# Side-chain changes in a minibinder for a Helcococcus kunzii Ig-like protein

The target is a bacterial Ig-like domain-containing protein from Helcococcus kunzii.

Target sequence: MKKKFFIYLIILTLFLNACSKRELKYTFQKDIENQNISIEAEIQSNKNIMAIYTNNFDETLNTGLEVKYYYLEGKEWKEISTGYETWNSIMMEIQSGESYKEEISFEKHLNDEDLKPGKYRISKTFTLENSKKIVIKSIYFTIE

Starting binder sequence: MELPPVYISQREFQALLRRLQRILEGNPDLSASLRIRVIQLPNSDPDGRYRYYEMIFSQGDLVLRVPVLVRDD

Modelled complex:
Amino acid sequence: MKKKFFIYLIILTLFLNACSKRELKYTFQKDIENQNISIEAEIQSNKNIMAIYTNNFDETLNTGLEVKYYYLEGKEWKEISTGYETWNSIMMEIQSGESYKEEISFEKHLNDEDLKPGKYRISKTFTLENSKKIVIKSIYFTIE
Amino acid sequence: MELPPVYISQREFQALLRRLQRILEGNPDLSASLRIRVIQLPNSDPDGRYRYYEMIFSQGDLVLRVPVLVRDD
């Protein structure tokens, strides 16, 4: 009986929010496109990146909301703790030839005081639905 | 069950997804029983103003489909 009520509550949360942004100066570096996932990315603010992933495979591409963050210390990429690992029940399915656009936000795990100059890497994992192959794509950026 | 289309901006869509993620993170029992699929579908909008998604919420026998049309900011 209350199952429909729960789903309607989720929909009601759609009506919450407003945002403001400020600009960060950045030089963006694309990942090498040796695979059938092309990526375009743009820094939108201190804490936000807009990324577009295009599926150039012949099968459906699956991904979630999780990304991993790395900071370059010396010669090593060190994973930045996001505070929580989530087991994601949300699956994003990208049909062959289609693109998925997402905003990647640093807010959950990077405070302004912790966001320091340096080189960063964001990595996202995809799975091909039929072949079950795993593909990892990275976005590189520098905060000056 | 299919609901009427929801029209939102890209920023609102991402905020919705993040909020859903947070709800699932805070409730392990719900996360175990609720599946959310977001499928980008071929866009038949002749003006190209919207990306067409279908959000599918599944919990046991209950399936709710929500068409979501997302405009660029």
């Amino acid at each position: 009986m209350k199952k429909k009520f729960f789903i309607y509550l989720i929909i009601l949360t759609l009506f919450l929010n407003a945002c403001s942004k400020r600009e960060l100066k950045y030089t963006f570096q694309k990942d090498i496109e040796n695979q059938n996932i092309s990526i375009e990315a743009e820094i939108q603010s201190n804490k936000n990146i807009m990324a577009i992933y295009t599926n150039n495979f012949d099968e459906t591409l699956n991904t979630g909301l999780e990304v991993k963050y790395y900071y370059l210390e010396g010669k090593e990429w060190k994973e930045i703790s996001t505070g929580y690992e989530t087991w994601n029940s949300i699956m994003m399915e990208i049909q062959s030839g289609e693109s998925y656009k997402e905003e990647i936000s640093f807010e959950k795990h990077l405070n302004d005081e912790d966001l320091k100059p340096g080189k960063y890497r964001i990595s996202k994992t995809f799975t091909l639905e039929n072949s079950k192959k795993i593909v990892i794509k990275s976005i590189y950026f520098t905060i000056e | 069950m299919e609901l009427p289309p929801v029209y939102i901006s890209q920023r609102e869509f991402q905020a919705l997804l993040r909020r859903l993620q947070r709800i699932l993170e805070g409730n392990p029992d719900l996360s175990a029983s609720l599946r959310i699929r977001v499928i980008q579908l071929p866009n038949s909008d002749p003006d190209g103003r919207y990306r067409y998604y279908e959000m599918i919420f599944s919990q046991g026998d209950l399936v709710l489909r929500v068409p979501v049309l997302v405009r660029d900011d």

All structures and binding effects described here are computed estimates that only experiments could confirm.

## 1. S33->T

Binder S33, in the second helix, has no lasting contact with the target. Changing it to threonine comes out ahead in the prediction, and this design becomes the template for further changes.

T33 only grazes target S89, but the pose shifts. Binder Q21, L24 and A32 now rest against target W87, S89 and F6, respectively, while binder L17 and V38 leave target M92. The benefit may come from this repositioning more than from the added methyl group's own contact.

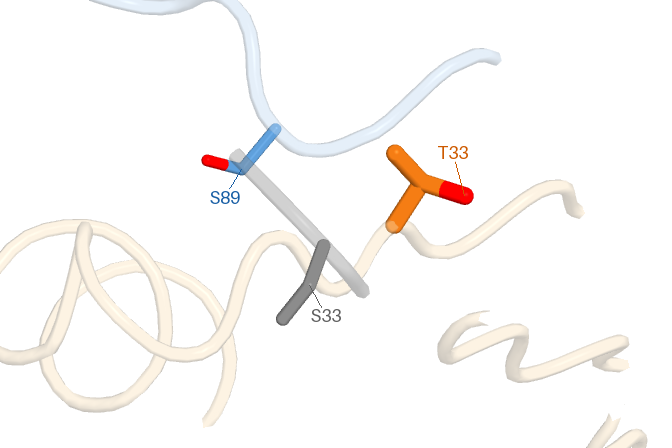
S33->T near target S89, with the old binder overlaid on the new pose, the old side chain in gray, the new one in orange and target residues in blue. Each close-up shows one of several predicted models, with close polar atoms joined by dashes; the discussion ignores those that don't recur across predictions.

## 2. Q21->Y

Binder Q21, in the first helix, lies against target L65 and W87. Tyrosine here is predicted to be harmful, so the template stands. The model cannot place the variant reliably, which leaves its contacts unknown. A rigid ring may be too bulky beside these target loops.

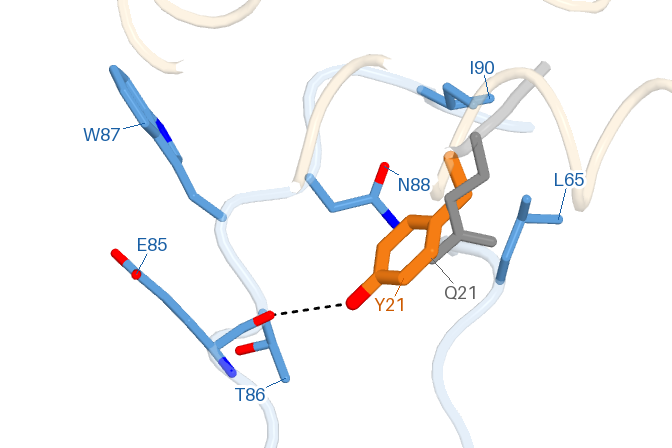
Q21->Y with target L65, E85, T86, W87, N88 and I90.

## 3. Q21->D and I36->V

This round shortens binder Q21, which meets target L65 and W87, and binder I36 in the second strand. I36 leans on target M92 and forms backbone hydrogen bonds with target M91 and E93.

The pair is inferior by the score and is dropped. The resulting pose is too uncertain to interpret, and neither change can be blamed individually.

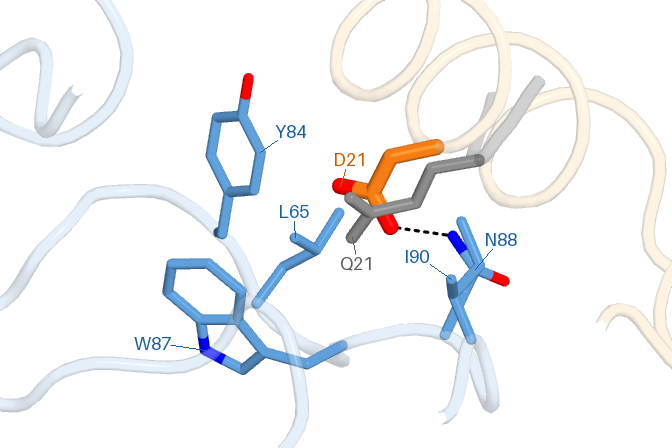
Q21->D with target L65, Y84, W87, N88 and I90.

## 4. L20->F and E25->R

Both positions lie in the binder's first helix. L20 rests on target T13, while E25 brushes target T86, W87 and S89.

The variant falls behind in the prediction and is not kept. No dependable pose emerges, so the effects of added bulk and reversed charge remain unresolved.

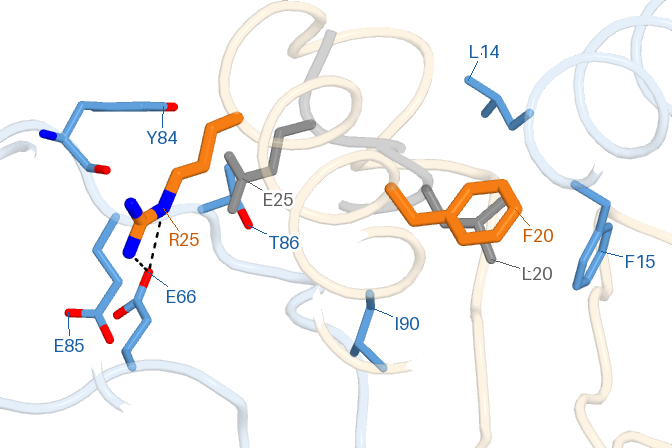
E25->R and L20->F with target L14, F15, E66, Y84, E85, T86 and I90.

## 5. Q21->D, S31->A and Q40->V

Binder Q21 contacts target L65 and W87, and binder S31, in the second helix, has no stable partner. Binder Q40, in the second strand, touches target E98 and hydrogen-bonds to it. Together the changes are predicted to be helpful, and all three enter the template.

In a shifted pose, D21 keeps both neighbors and adds a hydrogen bond to target W87, while A31 skims target S89. V40 forms a backbone hydrogen bond with target E93 and nestles against target I94 and Y100. Valine favors strands and plausibly suits this nonpolar patch, although no change is isolated. Aspartate at binder position 21, also present in round 3, is evidently tolerated in this combination.

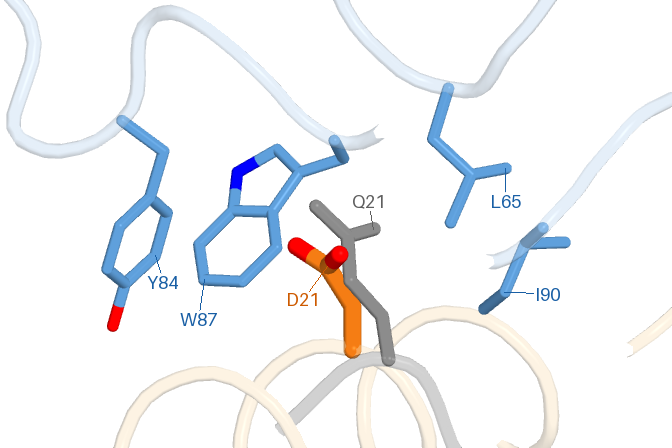
Q21->D with target L65, Y84, W87 and I90.

## 6. Q10->N and D21->E

Binder Q10, in the first helix, lies against target M50 and K101 and hydrogen-bonds to the K101 backbone. Binder D21 touches target L65 and W87, with a hydrogen bond to the latter. The variant is inferior by the score, leaving the template unchanged.

N10 hardly reaches its neighbors and loses the hydrogen bond, although binder Q14 gains one to the same backbone. E21 retains only target L65. Each change preserves the functional group but alters its reach, suggesting that length matters at one or both sites.

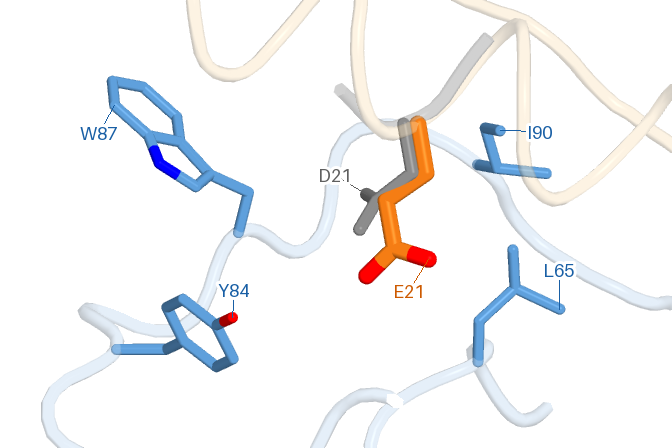
D21->E with target L65, Y84, W87 and I90.

## 7. I36->W

In the current template, binder I36 sits against target I90, and its backbone hydrogen-bonds to target S89 and M91. Tryptophan comes out far behind in the prediction and is discarded.

W36 still touches target I90, but the backbone bonds disappear. The large indole probably keeps the binder's strand from lying close enough to pair with the target.

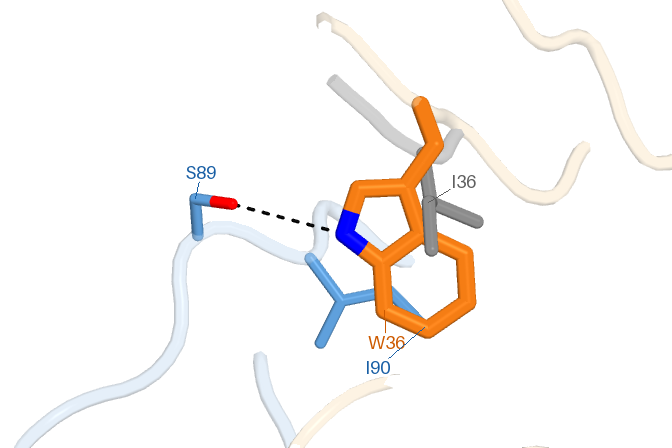
I36->W with target S89 and I90.

## 8. R49->E, I56->V and Q59->R

Binder R49, in a loop, and I56, in the third strand, have no persistent target contacts. Binder Q59, in that same strand, lightly touches target K3 and I7. The combination is superior by the score and becomes the template.

None of the new side chains holds a steady contact. The pose moves, and binder R18 gains a hydrogen bond to the backbone of target E103, while binder R11 loses its salt bridge to that residue. The contacts do not explain the gain.

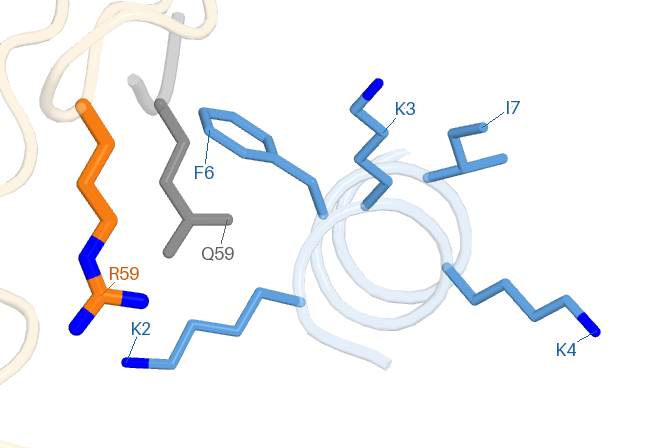
Q59->R with target K2, K3, K4, F6 and I7.

## 9. R19->K and E25->Y

In the binder's first helix, R19 has no regular partner, and E25 only skims target Y84 and E85. The pair is predicted to be harmless but brings no advantage, so the template stays.

K19 remains free of the target. Y25 settles against target E85 and W87 and makes a backbone hydrogen bond to W87. Extra contact with this loop does not necessarily improve a design.

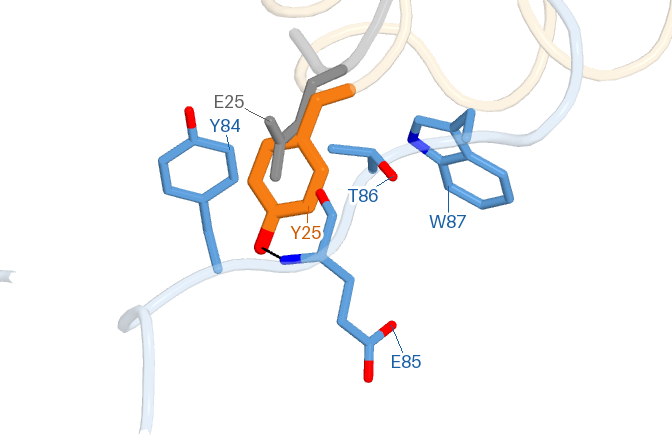
E25->Y with target Y84, E85, T86 and W87.

## 10. I36->V, V38->L and L64->M

Binder I36 contacts target I90 and pairs through its backbone with target S89 and M91. Its strand neighbor V38 rests on target M92 and pairs with target M91 and E93. Binder L64, in the fourth strand, has no lasting contact. This set comes out behind in the prediction and is set aside.

V36 loses the backbone bond to target S89, L38 keeps its contacts and also reaches target Y100, and M64 stays unengaged. Binder R18 loses its bond to the target E103 backbone. Altered strand pairing may contribute, but the changes cannot be separated.

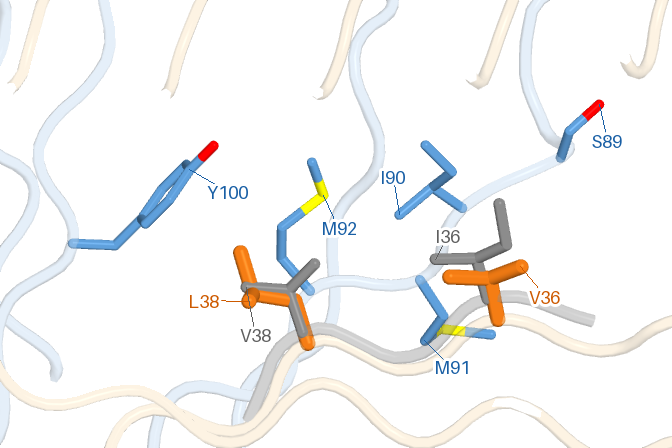
V38->L and I36->V with target S89, I90, M91, M92 and Y100.

## 11. Q10->N, D21->E and V40->L

Binder Q10 meets target M50 and K101, bonding to the K101 backbone, and binder D21 now lies against target L65 and T86. Binder V40 contacts target I94 and Y100 and pairs with target E93. The changes are predicted to be very harmful and are not adopted.

N10 again loses its hydrogen bond, and E21 keeps only target L65. L40 preserves the backbone pairing but trades target I94 and Y100 for E98 and S99. The deficit exceeds that of round 6, hinting that leucine fits the nonpolar patch poorly, though the two rounds use different templates.

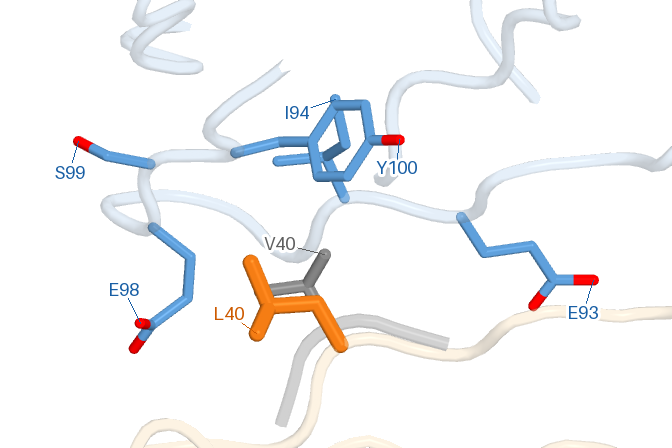
V40->L with target E93, I94, E98, S99 and Y100.

## 12. E12->N, I36->Y and F57->H

Binder E12, in the first helix, and F57, in the third strand, make no steady target contact. Binder I36 touches target I90 and pairs with target S89 and M91. The variant is markedly inferior by the score, and the template is retained.

N12 and H57 find no partners. Y36 keeps target I90 and M91 but loses the bond to S89. A poorly fitting aromatic ring would agree with round 7, although the other changes could disturb the binder's own fold.

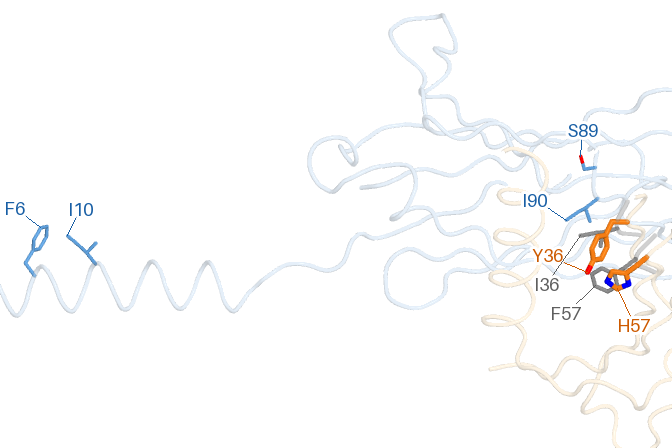
I36->Y and F57->H with target F6, I10, S89 and I90.

## 13. R11->L

Binder R11, in the first helix, has no stable target contact in this template. Leucine comes out about level in the prediction and is not carried forward. L11 does touch target E103, but a nonpolar side chain probably gains little beside an acidic one.

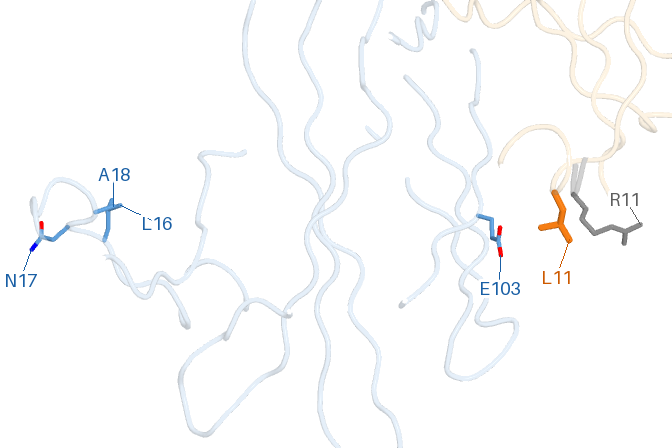
R11->L with target L16, N17, A18 and E103.

## 14. E12->M and R18->N

Binder E12 has no regular target partner. Further along the first helix, binder R18 forms a salt bridge with target E103 and a hydrogen bond to its backbone. The pair is predicted to be helpful, and both changes join the template.

M12 makes no lasting contact, and N18 gives up target E103 for a light touch on target L65 and Y84. Binder R22 now lies against target Y84, while binder Q14 leaves target E102. The shorter N18 may let the helix settle toward Y84, but neither change is tested alone.

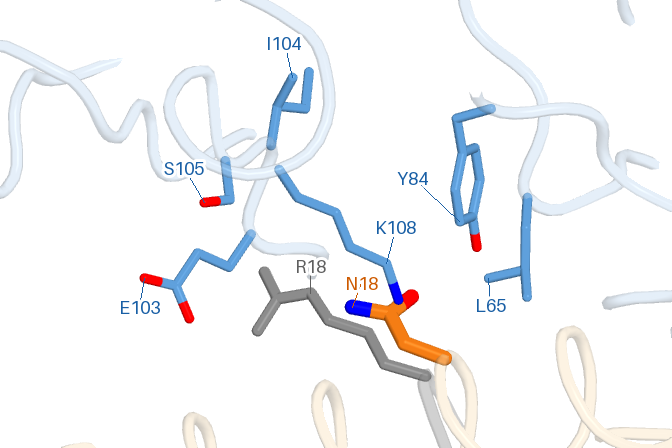
R18->N with target L65, Y84, E103, I104, S105 and K108.

## 15. L24->K and I36->T

Binder L24, in the first helix, grazes target S89 and I90. Binder I36 rests on target I90 and pairs with the M91 backbone. The variant falls behind in the prediction and is dropped.

K24 contacts target S89 and hydrogen-bonds to it, while T36 keeps the isoleucine's partners. No lost contact explains the result. Placing polar groups near the nonpolar target I90 may cost more than the new bond returns.

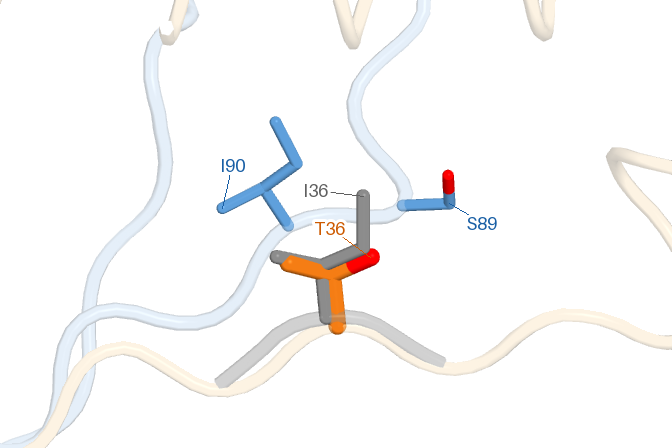
I36->T with target S89 and I90.

## 16. V38->K

Binder V38 lies against target M92, with backbone hydrogen bonds to target M91 and E93. Lysine is far inferior by the score, so the template stands.

K38 forms a salt bridge with target E98, but the pose shifts and the valine's contacts vanish. Binder V40 also loses target E93, I94 and Y100. A long, charged side chain appears to pull this strand out of its pairing.

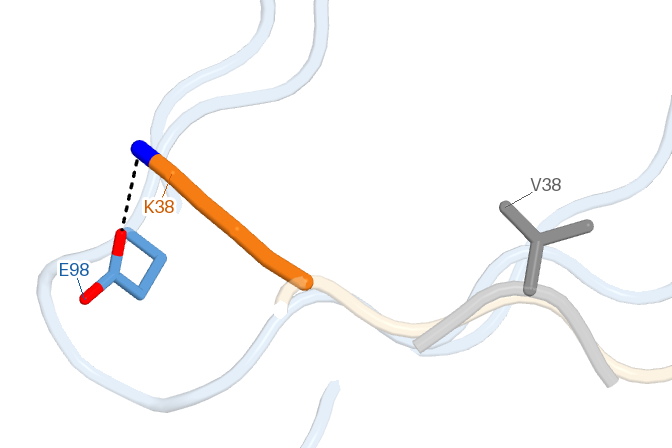
V38->K with target E98, the old binder overlaid on the new pose.

## The final design

The best design is the template from round 14. It carries E12->M, R18->N, Q21->D, S31->A, S33->T, Q40->V, R49->E, I56->V and Q59->R. It comes out far ahead of the start in the prediction, and its interface is modelled with confidence.

Final binder sequence: MELPPVYISQRMFQALLNRLDRILEGNPDLAATLRIRVIVLPNSDPDGEYRYYEMVFSRGDLVLRVPVLVRDD

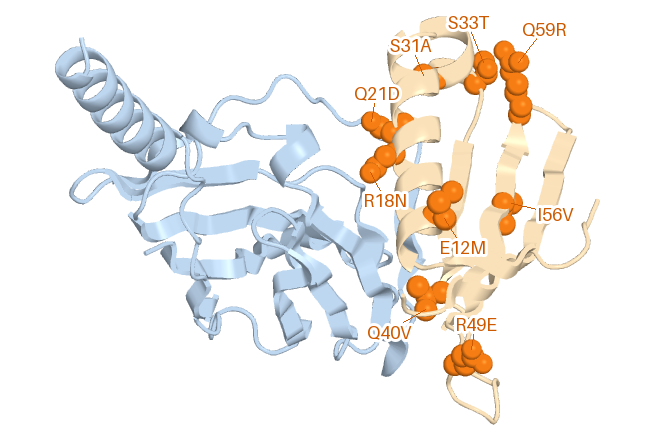
The whole final complex, with the target in pale blue, the binder in pale orange and side chains that differ from the start as orange spheres.

## What the target wants from a binder

The predictions favor a strand that pairs with the backbone of target M91 and E93 and presents compact, branched, nonpolar side chains. Binder I36 covers target I90, V38 covers target M92, and V40 meets target I94, E98 and Y100. Binder Y53 also contacts target Y100, while binder R37 and D72 form salt bridges with target E93 and K101, though these three positions are never varied.

The first helix supplies the other main contacts. The favored design has glutamine at binder position 10, long enough to reach the target K101 backbone, and a short aspartate at position 21 beside target L65 and T86. The evidence for both comes from combined changes. Binder Q14, L17 and R22 engage target E103, L65 and Y84, respectively.

The predictions argue most strongly against aromatic bulk at binder position 36 and lysine at 38. Every variant that replaces I36 falls behind, as do those with tyrosine at 21 or leucine at 40. Added contacts at binder positions 11 and 25 bring no predicted benefit, and a new salt bridge does not appear to make up for lost strand pairing.